Engineer: The target is a bacterial AtuA-related protein, or possibly one domain of it, and the binder is a 65-residue minibinder.

Target: MPKVMLKDVCHARSGDKGDTVNLGLLCYDPADYDWVKQHVTAEAVLKHFAPLAKGPARRFELPNLSAFNFLIEHALDGGVTKALMIDGHGKGYSACLLEMMIDCDVAPKGLASRGHPGQPTGEAA

Starting design: QKLEIKAEDEDEPSTLEEILWILNNFLEFDDYFKNNGGGEDDEPVFSDDEVEELREYAEEVKKKL

How does it sit?

Analyst: All structures and outcomes here come from computation, and none from measurement. The binder's first helix lies across the target's strands, with W21, I22, F26 and F29 facing them. Binder E18 and E28 form salt bridges with target R58 and R13, respectively. The binder's N-terminal loop runs alongside target R59 to L62, making backbone hydrogen bonds through K6 and E8. Binder L3, F46, E50 and L54 gather around target L65.

Engineer: Take the starting design as the parent. What does I22Q+E50Q do?

Analyst: That mutant is a far poorer predicted binder, and the parent stays. In the parent, I22 in the first helix rests on target F60 and N69, and E50 in the second helix rests on target L65. The mutant has no reliable pose, so its contacts are unknown. A polar amide may be a bad match for target F60, but the two substitutions cannot be judged separately.

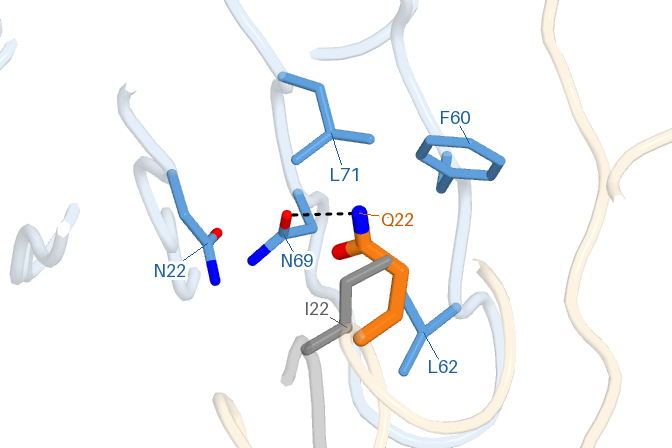
I22Q near target N22, F60, L62, N69 and L71, with the old side chain in gray, the new one in orange and target residues in blue. Each close-up shows one of several predicted models, with close polar atoms joined by dashes; the discussion ignores those that don't recur across predictions.

Engineer: What about K2P?

Analyst: Predicted binding is essentially unchanged, so it is not kept. K2, in the N-terminal loop, only grazes target N64, whereas P2 makes a backbone hydrogen bond to it. Meanwhile binder E8 comes close to target E61, another negative charge. These effects may offset each other, or both may be minor.

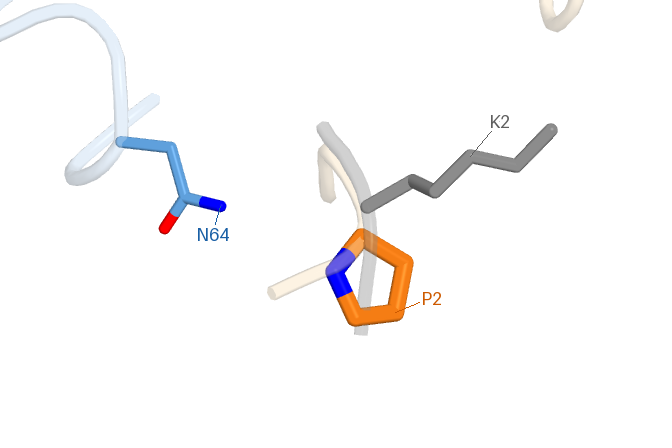
K2P beside target N64.

Engineer: And I5W?

Analyst: It is predicted to diminish binding sharply, and is dropped. I5 reaches from the same loop onto target F60 and L62, and with tryptophan there no dependable pose emerges. Both residues are hydrophobic, so size and shape are the likely trouble: the large, rigid indole may not fit where isoleucine does.

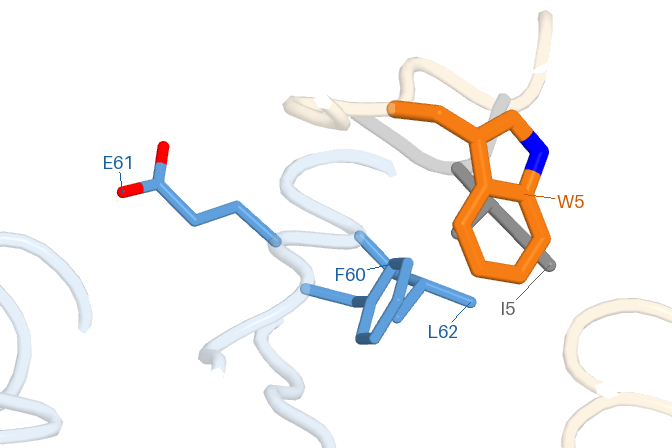
I5W with target F60, E61 and L62.

Engineer: How does S14A+N25M fare?

Analyst: This is a much better predicted binder, and it becomes the parent. Binder position 14, just before the first helix, touches target F60 as either serine or alanine. In the helix, N25 contacts and hydrogen-bonds to target N22. M25 gives up that bond but lies against target R13 and S14 as well as N22. A longer, flexible, nonpolar side chain plausibly covers this surface better, though the credit belongs to the pair, since neither substitution appears alone.

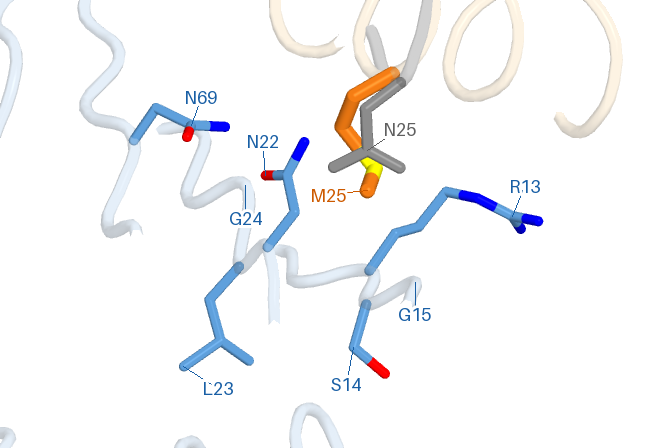
N25M among target R13, S14, G15, N22, G24 and N69.

Engineer: What happens with E40Y?

Analyst: The substitution is predicted to boost binding and is carried forward. Position 40 is in the loop between the binder's helices. Glutamate there brushes target R114, and tyrosine brushes target H11 and G118. Such light contacts do not explain the gain.

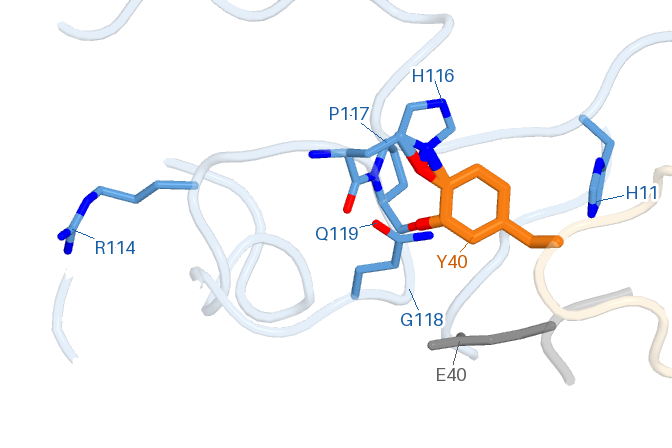
E40Y near target H11, R114, H116, P117, G118 and Q119.

Engineer: What does N36R do?

Analyst: It gives a poorer predicted binder, so the parent keeps asparagine. Neither residue at this position in the first helix has a lasting contact with the target. However, binder E28 loses its packing and salt bridge with target R13, which suggests an indirect cost of adding the arginine.

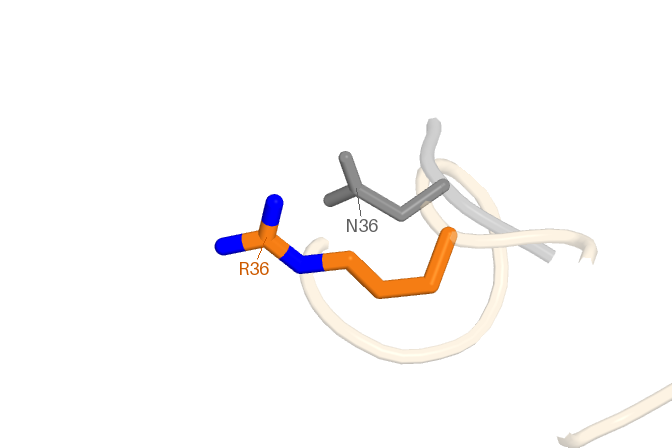
N36R, with no target residue close enough to be drawn.

Engineer: And E8I?

Analyst: Predicted binding is greatly diminished, and the parent stands. Binder E8 holds target R59 by packing, a salt bridge and a hydrogen bond between backbones. I8 keeps none of these and leans on target E61 instead. The backbone bond to target N64 also passes from binder E4 to K2. Together these changes suggest that the N-terminal loop shifts out of its pairing with the target strand.

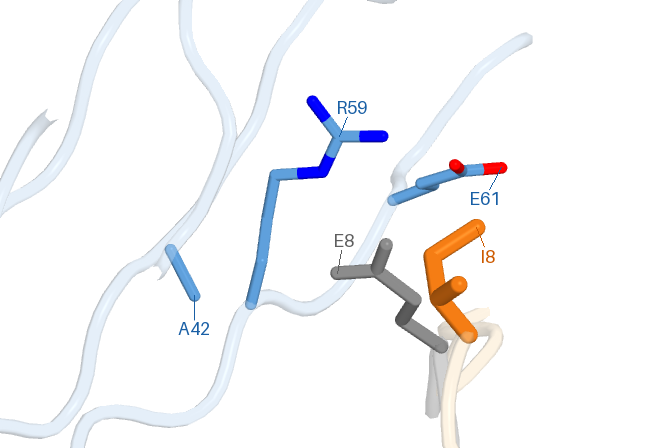
E8I with target A42, R59 and E61.

Engineer: How about D41F?

Analyst: It makes no real difference to predicted binding and is left out. D41, in the loop between the helices, just skims target G118, and F41 finds no consistent partner. Binder K2 gains a backbone hydrogen bond to target N64 without evident benefit. An aromatic ring presumably adds little when it has nothing to lie against.

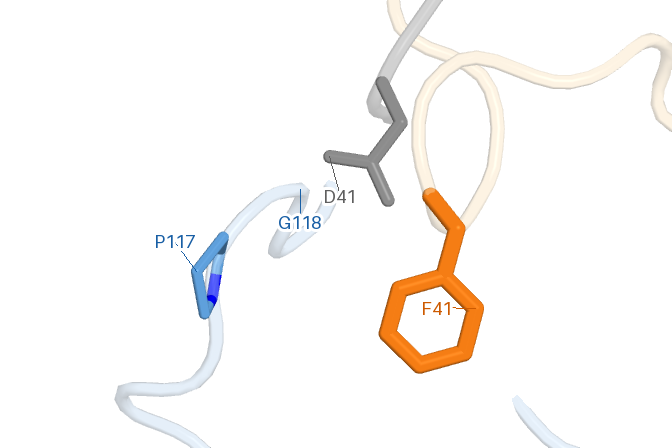
D41F near target P117 and G118, with the old binder laid onto the new pose.

Engineer: What is the outcome for F29M?

Analyst: The mutant is a better predicted binder and takes over as the parent. In the parent it replaces, F29 in the first helix covers target H11, A12, R13, G24 and L26. M29 keeps all of these but H11. Elsewhere, binder G38 gains a backbone hydrogen bond to target T121, while binder E4 loses its bond to target N64. Flexible methionine may fit the strand surface more easily than a rigid ring, letting the nearby binder loop settle against the target's C-terminal tail.

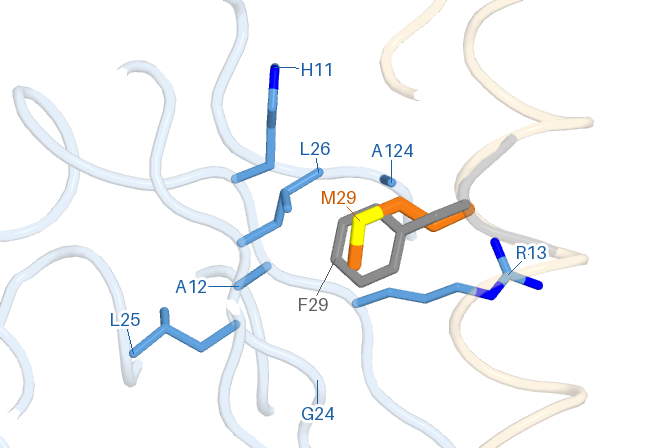
F29M against target H11, A12, R13, G24, L26 and A124.

Engineer: What does E50P do?

Analyst: It is predicted to diminish binding, so E50 stays. The glutamate lies against target L65, which proline hardly reaches. Binder G38 also loses its hydrogen bonds to target T121, and binder Y40 comes off target P120. Proline lacks a backbone NH and could disturb the second helix and the loop leading into it.

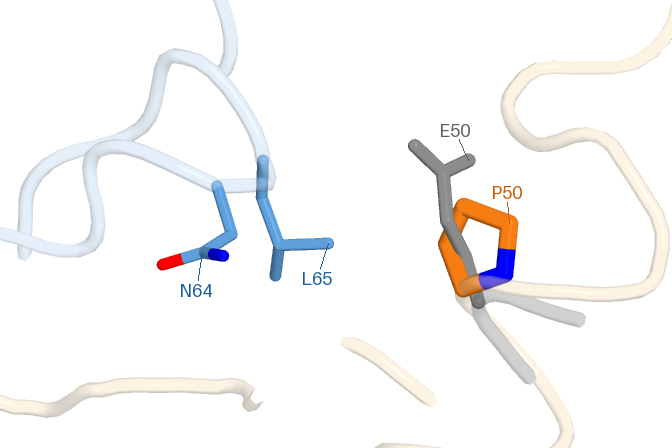
E50P beside target N64 and L65.

Engineer: And F26A?

Analyst: A much poorer predicted binder results, and it is discarded. F26 extends from the first helix onto target G24, L62 and A67, while A26 makes no stable contact. Binder I5, E28 and Y32 also lose their packing on target F60, R13 and A124, respectively, and new backbone hydrogen bonds from binder E4 and E12 do not compensate. The small glycine and alanine on the target probably leave room that a large ring fills and a methyl group cannot.

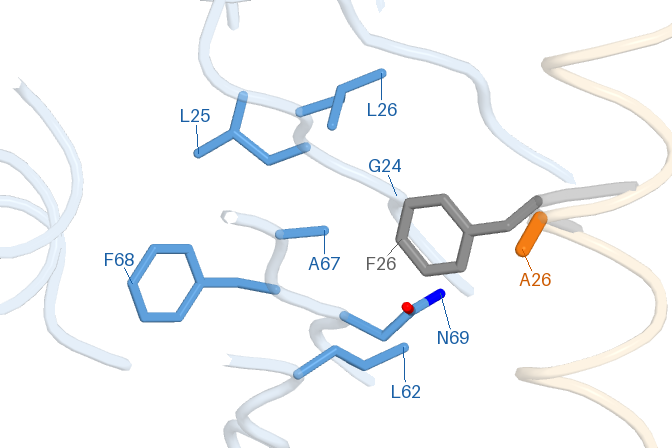
F26A with target G24, L26, L62, A67 and N69.

Engineer: How does E28D compare?

Analyst: It is a poorer predicted binder than the parent, which is retained. E28 reaches from the first helix to lie along target R13 and form a salt bridge. Aspartate has the same charge but is one methylene shorter, and it makes only glancing contact. Binder Y32 moves onto target R13, binder Y32 and F33 both leave target A124, and binder G38 loses its backbone pairing with target T121. Reach seems to matter here along with charge.

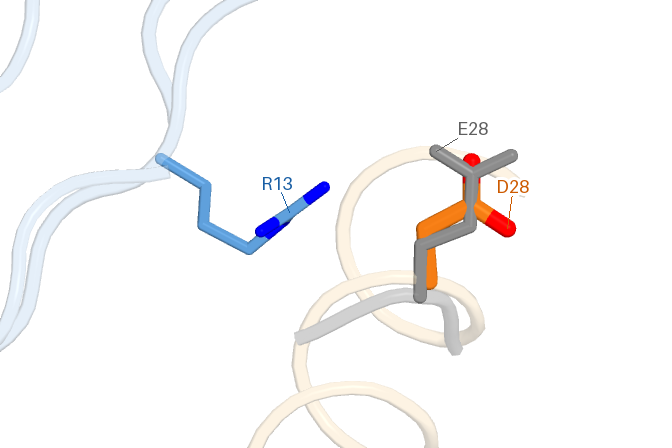
E28D beside target R13.

Engineer: What about E8T?

Analyst: Predicted binding stays about level, and the parent keeps E8. Threonine loses the salt bridge to target R59 but preserves the packing and backbone pairing, and adds hydrogen bonds to target R59 and E61. Binder G38 loses a bond to target T121. Threonine and isoleucine are both beta-branched and uncharged, so neither property alone explains the E8I result. The position seems to need a polar side chain that keeps the loop paired with the strand.

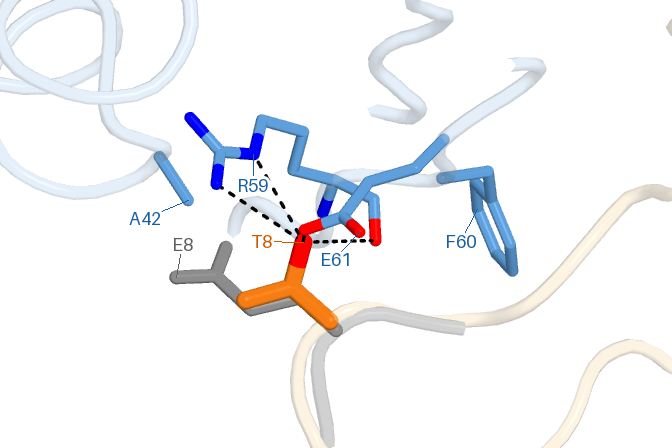
E8T with target A42, R59, F60 and E61.

Engineer: What happens with W21D?

Analyst: It is predicted to diminish binding and is not adopted. W21, in the first helix, spreads across target D16, K17, T20, N22 and L71. D21 trades all that packing for a salt bridge to target K17. Binder E12 gains a salt bridge to target R58, but binder E28 loses its own to target R13, and binder I5 leaves target F60. Exposed charge pairs apparently cannot replace the broad surface that the indole covers.

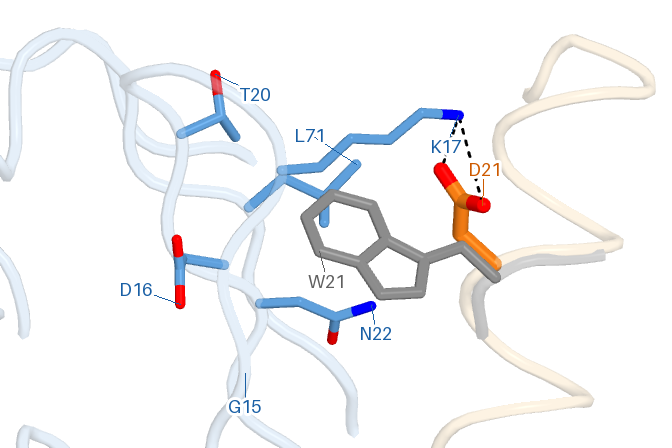
W21D among target D16, K17, T20, N22 and L71.

Engineer: And E50I?

Analyst: That mutant is a poorer predicted binder, so the parent is unchanged. I50 still contacts target L65, as glutamate does, but neighboring binder L54 no longer does. Binder F26 gains contact with target N69, while binder G38 loses a bond to target T121. Isoleucine and proline both suit helices less well than glutamate, so both may unsettle the second helix. A hydrophobic partner for target L65 is evidently not enough.

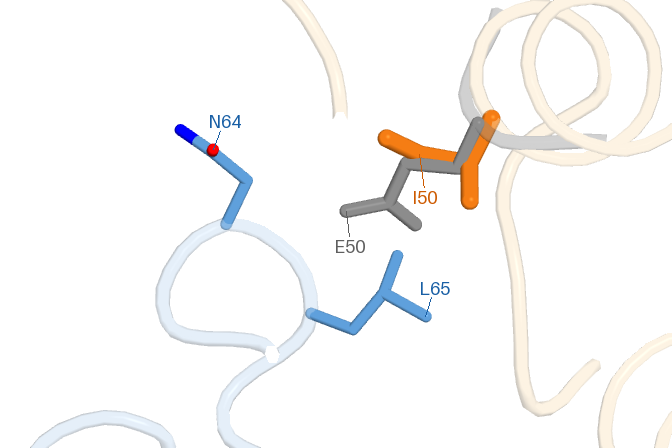
E50I beside target N64 and L65.

Engineer: What does I22N+F26V do?

Analyst: The pair is predicted to diminish binding heavily and is not kept. Binder N22 still touches target F60 and N69, even hydrogen-bonding to the latter, but loses the contact I22 has with target L62. V26 leaves target G24, L62 and A67 and touches L65 instead. Further along the helix, binder M29 comes off target A12, and binder Y32 and F33 come off target A124. Losing the ring could account for much of this, as F26A suggests, so the cost of I22N itself is uncertain.

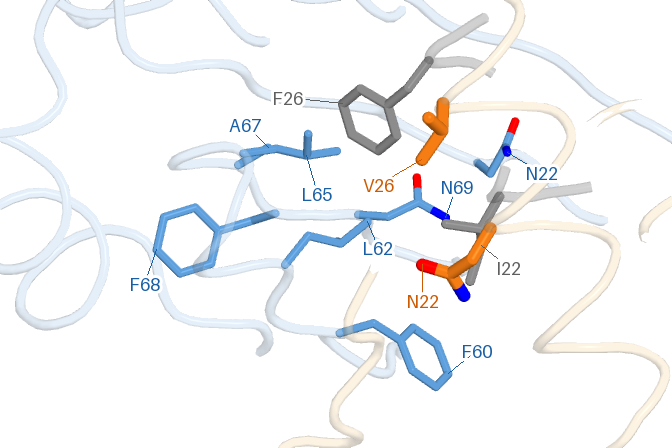
I22N+F26V with target N22, F60, L62, L65, A67 and N69.

Engineer: Which design comes out best overall?

Analyst: The one carrying S14A+N25M+E40Y+F29M. It is a far better predicted binder than the starting design, and its interface is modelled with confidence.

Final design: QKLEIKAEDEDEPATLEEILWILNMFLEMDDYFKNNGGGYDDEPVFSDDEVEELREYAEEVKKKL

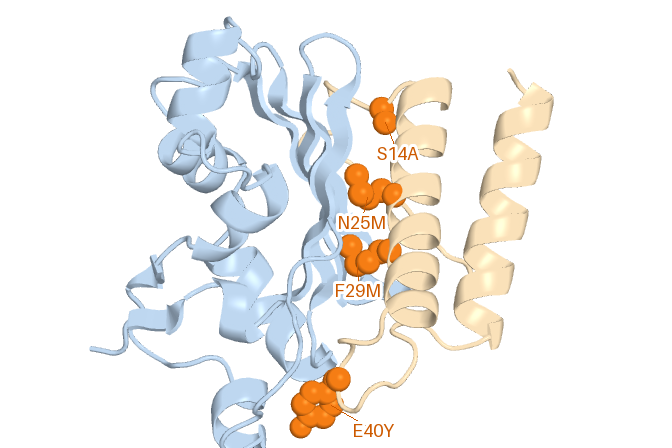
The final complex, with the target in pale blue, the binder in pale orange and the side chains that differ from the start as orange spheres.

Engineer: So what does this target want from a binder?

Analyst: The predictions favor a largely nonpolar helix face on its strands. That means broad aromatics at binder positions 21 and 26, a flexible methionine at 29, and methionine at 25 together with alanine at 14. Target F60 and L62 suit isoleucine at binder position 5 and probably at 22, although 22 is never changed alone.

Around that core, they favor a glutamate at binder position 28 long enough to reach target R13, and glutamate or threonine at 8 to keep the backbone paired with target R59. Glutamate is preferred at binder position 50, beside target L65. Tyrosine is favored at 40, where in the final design it rests on target R114 and P120.

The changes to avoid in the binder are shrinking 21, 26 or 28, crowding 5 with tryptophan, and placing isoleucine at 8, arginine at 36, or proline or isoleucine at 50. A new hydrogen bond or salt bridge is not expected to repay the loss of core packing.